Recognition of a DUF4760 domain-containing protein by a nanobody

A surface that mixes hydrocarbon with charge poses a double problem: a binder must shield the nonpolar groups from water without burying polar groups that have no partner. The site on this bacterial DUF4760 domain-containing protein was such a surface, almost wholly helical, with aliphatic and aromatic side chains among charged and polar ones. A nanobody directed at it was altered one mutation at a time, and each variant was compared with the parent sequence, the best design up to that point. The structures and binding effects were all computed estimates that only experiments could confirm.

Target sequence: MTLENVASTLALLGIGGLLGTYFRILWERKNSALLQKQEFKEVRYKCVIILLLAYLDFEKSKTHLHRQGRENINTLQDLEDELLTEWNNMILFASEEVLFAMKQFLKNPSYEKFIHIAINMRKDLWGGSISLKSILKMNTD

Starting nanobody: EVQLVESGGGLVQAGGSLRLSCVASGIKLDDSILAWYRQPPGNERDWVATIAGDFTAYADSVKGRFTVSRDNAKNTLYLQMNSLEPEDTATYYCWDIFNDIWGQGTLVTVSS

Predicted structure:
């Protein structure tokens, strides 16, 4: 339970008639569940971003990965296997565009493809405020 | 309103050091994925460094000389630039990747 959920719970205790209160609670619980689902999706995406970043600079990142309890990751291949496992798990919730972008990164890693993944994750989370055309234009400026 | 504001740029001699700051308002940086980019005069923006959580990555051209860091209490992203070379002359930008917010940039000029 986060501090934001505590505030949401307090709002649910608003006063009304028995029937009005019942429907308000159902509606607010549905909205809270949707927000929790979106929060978990965002947390998962940020965890994947960390693994992608670690892939791009593995030797520096290896020690940090071990401190975070990932002592099974000792080679770049171990990290790639972990990323493939994450990709398979993401089939359950991630957009087709995110899944495709990650597959392209795993074939031939680069910072450009890393950014492409992050932008598609942003689109999946919030509907996107930037397009690939904008990214390409910024890189050519 | 969400804003990123860079500062700390200026003129420095080769071999010198500068620390750039990027102060955020309207968002918390502690959960953000942040990058430094630079645009040399007459050229495209080049990636410099990225930070997410405790993890960092650097462009090969700056590895070992530049250090990106974050102070969550001050909601500020830093770029410590050491052993500066004339090739490091550029306008430096911070970028919050997930929120798609850029700062205005701060100019760094490295003289020989």
């Amino acid at each position: 339970m986060t501090l934001e959920n505590v505030a949401s719970t307090l709002a649910l205790l608003g006063i009304g008639g028995l029937l009005g209160t019942y429907f308000r609670i159902l509606w607010e619980r549905k909205n809270s569940a949707l927000l929790q689902k979106q929060e978990f999706k965002e947390v998962r995406y940020k965890c994947v971003i960390i693994l992608l970043l670690a892939y791009l600079d593995f030797e520096k990142s290896k020690t940090h990965l071990h401190r975070q309890g990932r002592e099974n990751i000792n080679t770049l291949q171990d990290l790639e296997d972990e990323l493939l496992t994450e990709w398979n798990n993401m089939i359950l919730f991630a957009s087709e565009e995110v899944l495709f972008a990650m597959k392209q990164f795993l074939k031939n890693p680069s910072y450009e493809k890393f950014i492409h993944i992050a932008i598609n994750m942003r689109k999946d989370l919030w509907g996107g405020s930037i397009s690939l055309k904008s990214i390409l234009k910024m890189n050519t400026d | 309103e969400v804003q990123l504001v860079e500062s700390g740029g200026g003129l420095v001699q080769a071999g010198g050091s500068l620390r750039l700051s990027c102060v955020a308002s309207g968002i918390k940086l502690d959960d953000s994925i942040l990058a430094w980019y630079r645009q040399p005069p007459g050229n495209e923006r080049d990636w410099v460094a990225t930070i997410a959580g405790d993890f960092t990555a650097y462009a090969d051209s700056v590895k070992g000389r530049f250090t990106v860091s974050r102070d969550n209490a001050k909601n500020t992203l830093y770029l410590q630039m050491n052993s500066l070379e004339p090739e490091d002359t550029a306008t430096y930008y911070c970028w919050d990747i997930f929120n798609d917010i850029w700062g205005q940039g701060t100019l760094v000029t490295v003289s020989s």

Numbering runs sequentially along each chain and follows no antibody convention. CDR1, CDR2 and CDR3 are the nanobody's complementarity-determining loops.

(1) The mutation I97L altered a CDR3 residue whose contact with the target was a backbone hydrogen bond to R122. Predicted affinity for the target was reduced, and the parent sequence was kept. L97 lay against target A118, and the backbone bond to R122 passed to nanobody F98. However, nanobody T50, F98 and D100 lost their packing against target F114, M121 and R122, respectively. Moving the side chain's branch point probably shifted the loop at its neighbours' expense.

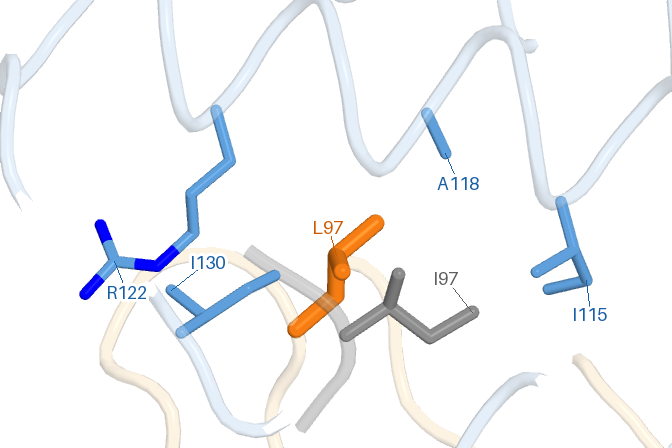
The I97L site, with the old side chain in gray, the new one in orange, and target I115, A118, R122 and I130 in blue. These views use one predicted model apiece and draw its polar contacts as dashes; a bond that most other predictions lack is treated as absent in the text.

(2) In CDR2, A57V enlarged an alanine that only grazed target L53. The variant's modelled interaction kept about the strength of the parent's, and the mutation was not adopted. V57 rested against target L53 and L56, while nanobody F98 gained a backbone hydrogen bond to target R122. The added nonpolar contact apparently counted for little in this setting.

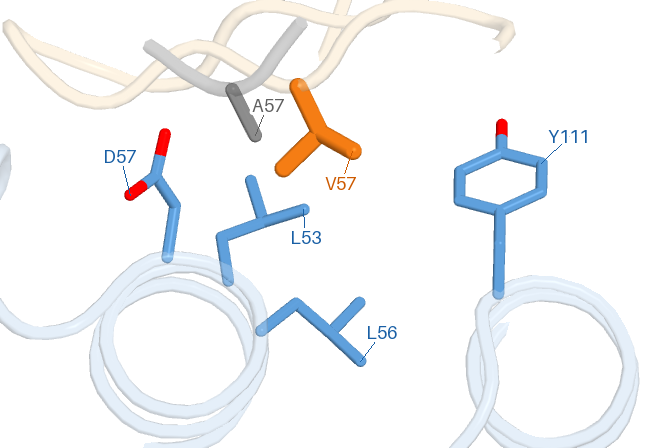
A57V beside target L53, L56, D57 and Y111.

(3) D100Y replaced the CDR3 aspartate that lay against target R122 and formed a salt bridge with it. The computed effect on binding was strongly negative, so D100 stayed. The variant could not be placed reliably on the target. Removing the arginine's charge partner and adding a bulky ring were both plausible causes.

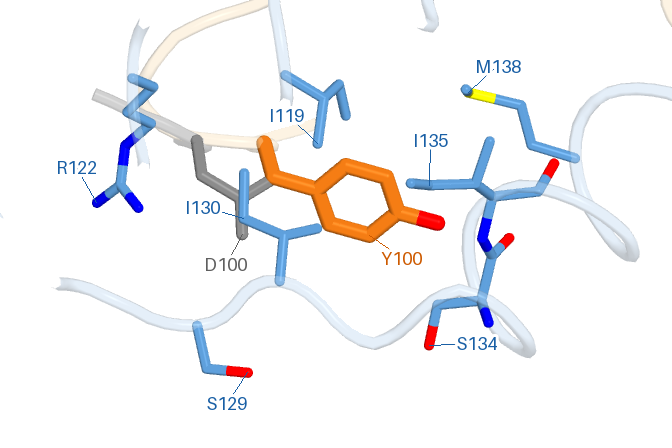
D100Y with nearby target residues, including I119, R122, I130 and I135.

(4) F55H changed a CDR2 ring that nestled among target I50, A54, S61, H64, L65 and Q68. Predicted binding trailed far behind that of the parent sequence, which was retained. No dependable model of the complex emerged. Histidine's ring nitrogens need hydrogen-bond partners when removed from water, and this partly nonpolar hollow may not have supplied them.

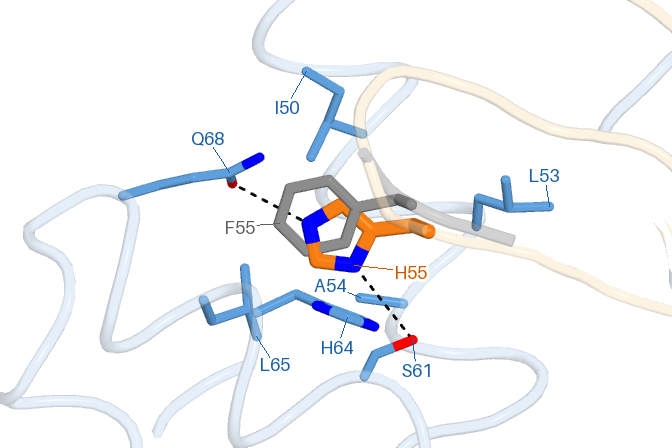
F55H among target I50, L53, A54, S61, H64, L65 and Q68.

(5) F98L removed a CDR3 ring that touched target K46, A118, M121, L125 and W126. Expected affinity was essentially unchanged, and F98 was kept. The leucine held on to target K46 and met I49 in place of the ring's other partners. One nonpolar contact surface seemed able to substitute for another here.

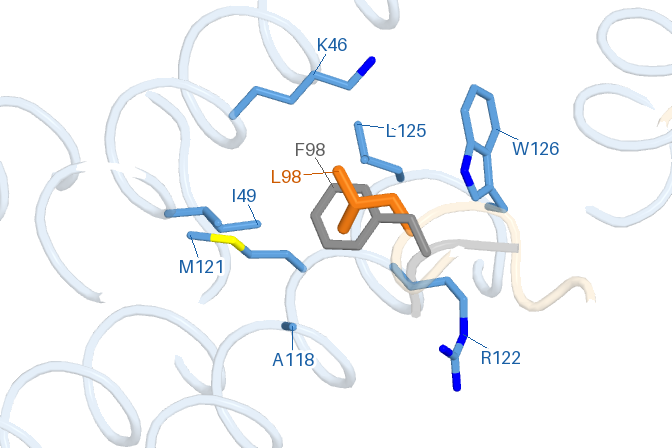
F98L with target K46, I49, A118, M121, R122, L125 and W126.

(6) G53E gave a side chain to a CDR2 glycine that had no consistent contact with the target. The modelled interaction gained strength, and this variant became the parent sequence. E53 leaned on target I50 and formed a hydrogen bond with Q68. Glutamate probably suited this mixed patch because its methylene groups could cover hydrocarbon while its carboxylate accepted a bond from the amide.

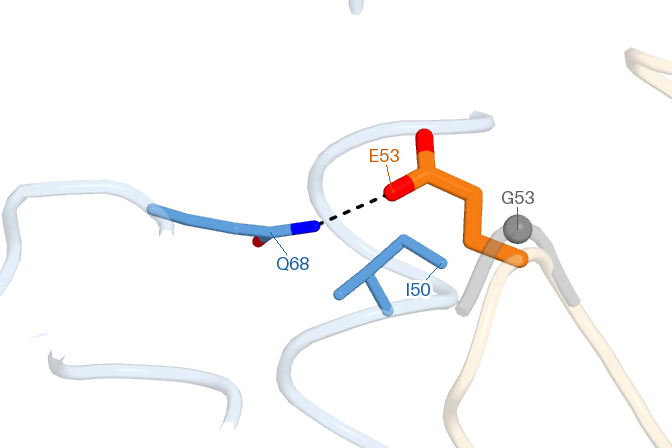
G53E next to target I50 and Q68.

(7) D54E lengthened the neighbouring CDR2 aspartate, which rested against target H64. The predicted effect on binding was about neutral, and D54 remained. E54 preserved that contact, adding a hydrogen bond to H64 and a salt bridge with target R67. The cost of dehydrating the charges and ordering a longer side chain may have cancelled the benefit of these bonds.

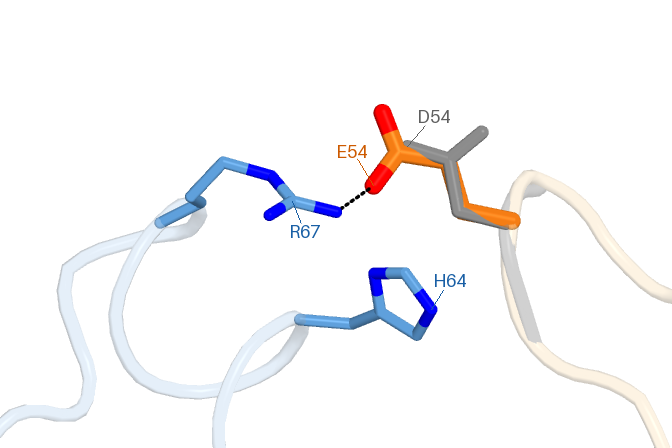
D54E alongside target H64 and R67.

(8) D100H replaced the CDR3 aspartate, which in the model of the current parent had no stable contact with the target. Computed binding fell far short of the parent's, and the mutation was discarded. The variant had no well-defined bound arrangement. The parent's contacts did not explain the loss, although the negative charge might have mattered even without a persistent salt bridge.

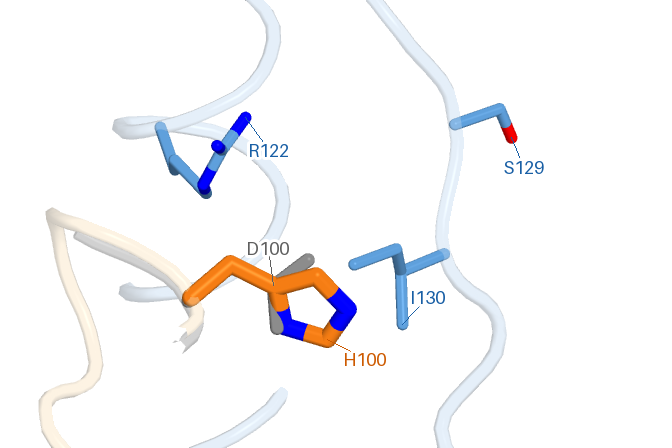
D100H near target R122, S129 and I130.

(9) W95Q exchanged a CDR3 tryptophan, in contact with target I135, for a smaller polar residue. Predicted affinity was greatly reduced, so W95 was retained. Q95 merely brushed target R122, and packing was lost between nanobody T50 and target Y111 and between nanobody D54 and target H64. These changes in another loop suggested that the indole helped set the orientation of the whole nanobody.

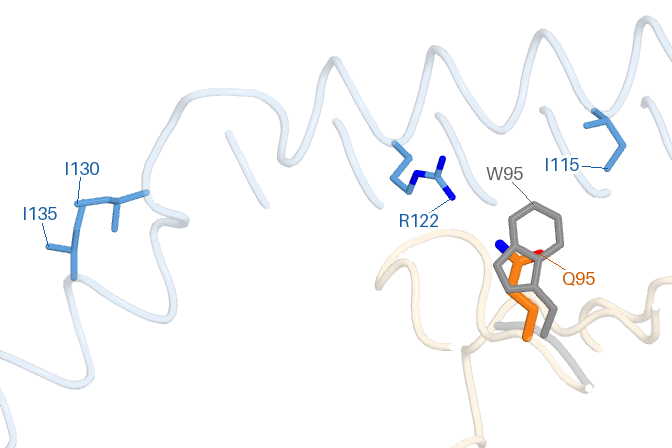
W95Q with target I115, R122, I130 and I135.

(10) A52F put an aromatic ring on a CDR2 alanine that scarcely reached target I50 and L53. The computed interaction was stronger than that of the parent sequence, and A52F was carried forward with G53E. F52 spread across target K46, I49 and I50. Nanobody I33 and W95 gained contact with target F114 and I119, respectively, while nanobody T50 left target L53 and nanobody F98 left target A118 and M121. Covering the isoleucines and the lysine's hydrocarbon stem probably outweighed those losses.

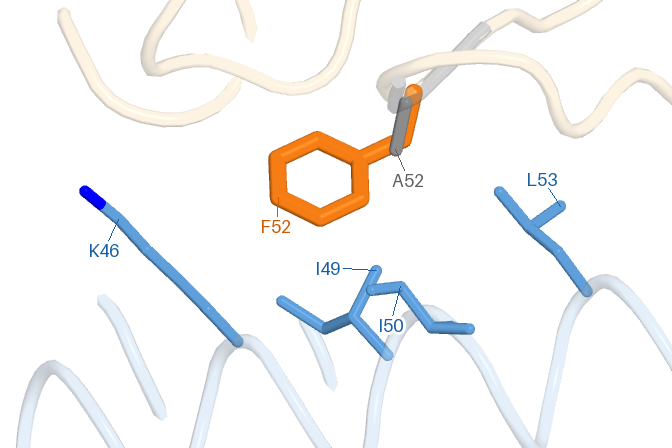
A52F beside target K46, I49, I50 and L53.

(11) F52W further enlarged the ring that now covered target K46, I49 and I50. The expected effect on binding was sharply negative, and F52 stayed. No trustworthy placement of the variant was found. Taken with alanine and phenylalanine, the result suggested a limit of size or shape that the indole exceeded.

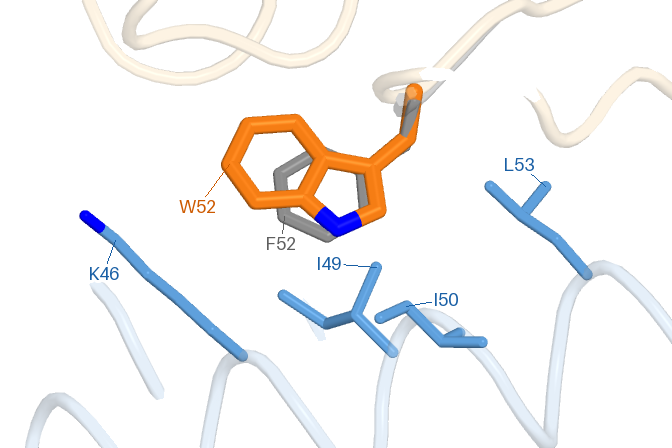
F52W beside target K46, I49, I50 and L53.

(12) F55V shortened the CDR2 side chain then in contact with target I50, L53, A54, S61, H64, L65 and Q68. Predicted binding resembled that of the parent sequence, which was kept. V55 reached only L53, A54 and H64, but nanobody T50 and A57 closed onto target L53, perhaps in compensation. The contrast with histidine, albeit in an earlier parent, implied that nonpolar character mattered more here than a ring.

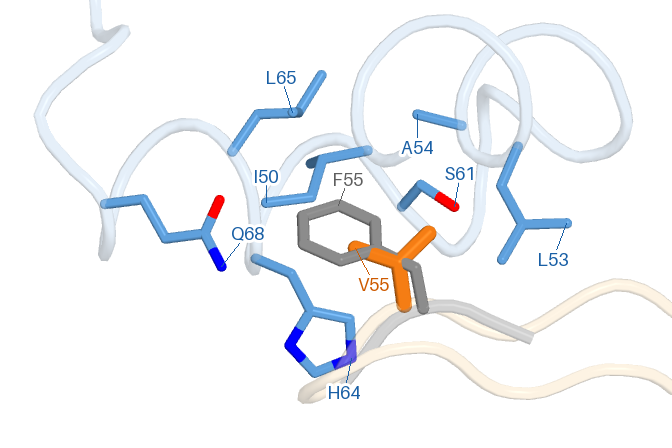
F55V among target I50, L53, A54, S61, H64, L65 and Q68.

(13) A57V was introduced into the parent carrying G53E and A52F, where the alanine lightly touched target L53 and L56. Computed affinity improved, and the variant became the parent sequence. V57 fitted against target L53 and Y111. Nanobody D31 gained a backbone hydrogen bond and a salt bridge to target K46, and nanobody T56 a backbone hydrogen bond to target K60. Since the same mutation had been neutral in variant 2, the intervening CDR2 changes had probably altered how the loop sat, letting valine support contacts beyond its own.

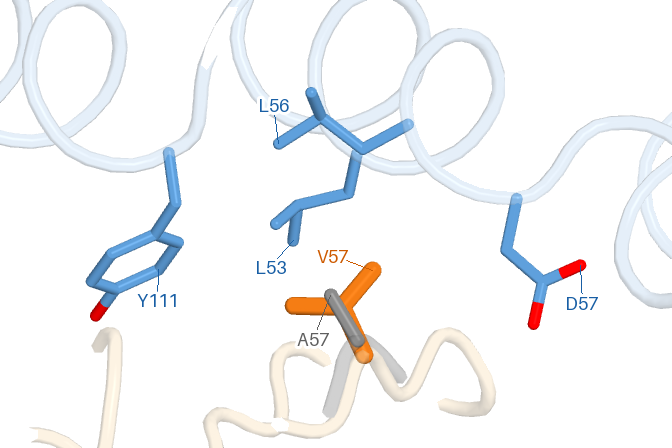
A57V with target L53, L56, D57 and Y111.

(14) D100E added a methylene group to the CDR3 aspartate, which in this parent lay against target R122 and formed a salt bridge with it. The modelled interaction lost strength, and D100 was kept. E100 maintained both contacts and reached target I130, while nanobody F52 and W95 gained target L53 and I135, respectively. However, the backbone bond to R122 moved from nanobody I97 to F98, F98 left target K46, and nanobody T56 lost its backbone bond to target K60. Accommodating the longer acid seemingly displaced other parts of the interface.

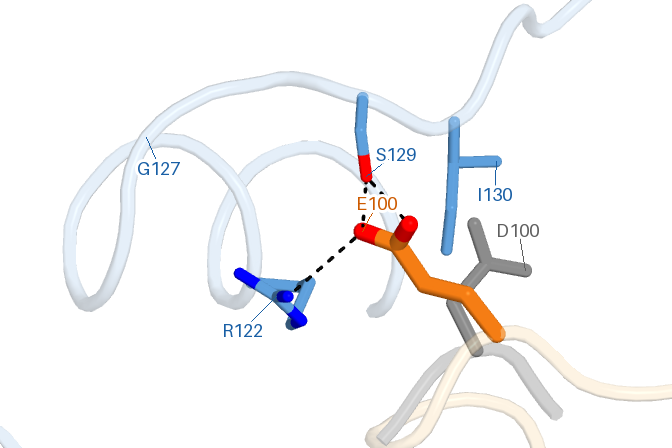
D100E near target R122, G127, S129 and I130.

(15) F98W expanded the CDR3 ring that now touched target K46, I49 and L125. The predicted effect on binding was roughly neutral, and the parent sequence stood. W98 formed a hydrogen bond to target E42 and lay against E42, K46, M121 and L125, but the salt bridge from nanobody D31 to target K46 disappeared. As with leucine, the position appeared to trade contacts without net benefit.

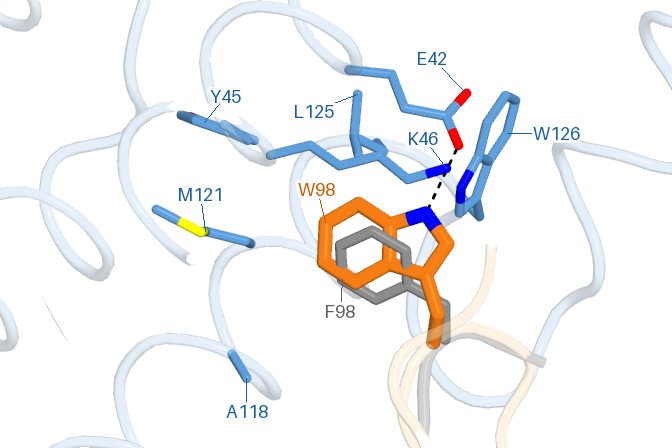
F98W with surrounding target residues, including E42, K46, M121 and L125.

(16) D100S put a small neutral residue in place of the CDR3 aspartate paired with target R122. Expected binding trailed that of the parent sequence, and the mutation was not adopted. S100 made only glancing contact with the arginine, whose backbone bond again passed from nanobody I97 to F98. Nanobody W95 gained target I115, while nanobody D31 lost its salt bridge with target K46. The loss of charge pairing was the likeliest cause.

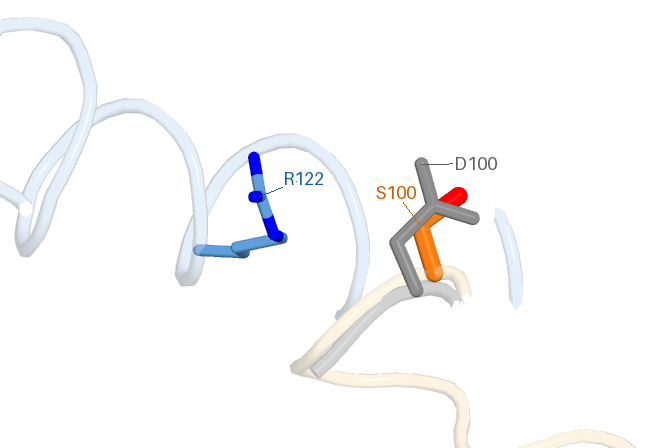
D100S and target R122, with the parent nanobody superimposed on the variant's pose.

The best design was variant 13, which combined A52F, G53E and A57V, all in CDR2. Its predicted binding far surpassed that of the starting nanobody, and its interface was modelled with confidence.

Final nanobody: EVQLVESGGGLVQAGGSLRLSCVASGIKLDDSILAWYRQPPGNERDWVATIFEDFTVYADSVKGRFTVSRDNAKNTLYLQMNSLEPEDTATYYCWDIFNDIWGQGTLVTVSS

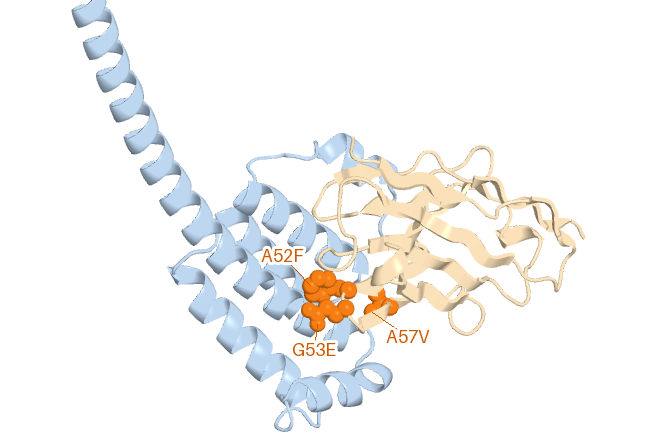
The final complex, with the target in pale blue, the nanobody in pale orange, and the side chains introduced by A52F, G53E and A57V as orange spheres.

The predictions favored a binder whose CDR2 covered the nonpolar strip of target I49, I50 and L53 and made hydrogen bonds at its borders. That meant phenylalanine at nanobody position 52, glutamate at 53 to reach target Q68, and a nonpolar residue at 55, either phenylalanine or valine. Valine at 57, against target L53 and Y111, helped in the parent that already carried F52 and E53. Around this core, nanobody W47 and T50 also engaged target Y111, I33 covered target I49 and F114, and D31 paired with target K46 despite the nearby like charge of target E42.

In CDR3, the predictions favored keeping tryptophan at 95, isoleucine at 97 and aspartate at 100, opposite target R122, where both charge and length seemed to count. Position 98 was more permissive, with leucine and tryptophan each about matching phenylalanine. Additional contacts did not by themselves ensure stronger predicted binding. The substitutions most to be avoided were tryptophan at 52, histidine at 55, glutamine at 95, and tyrosine or histidine at 100.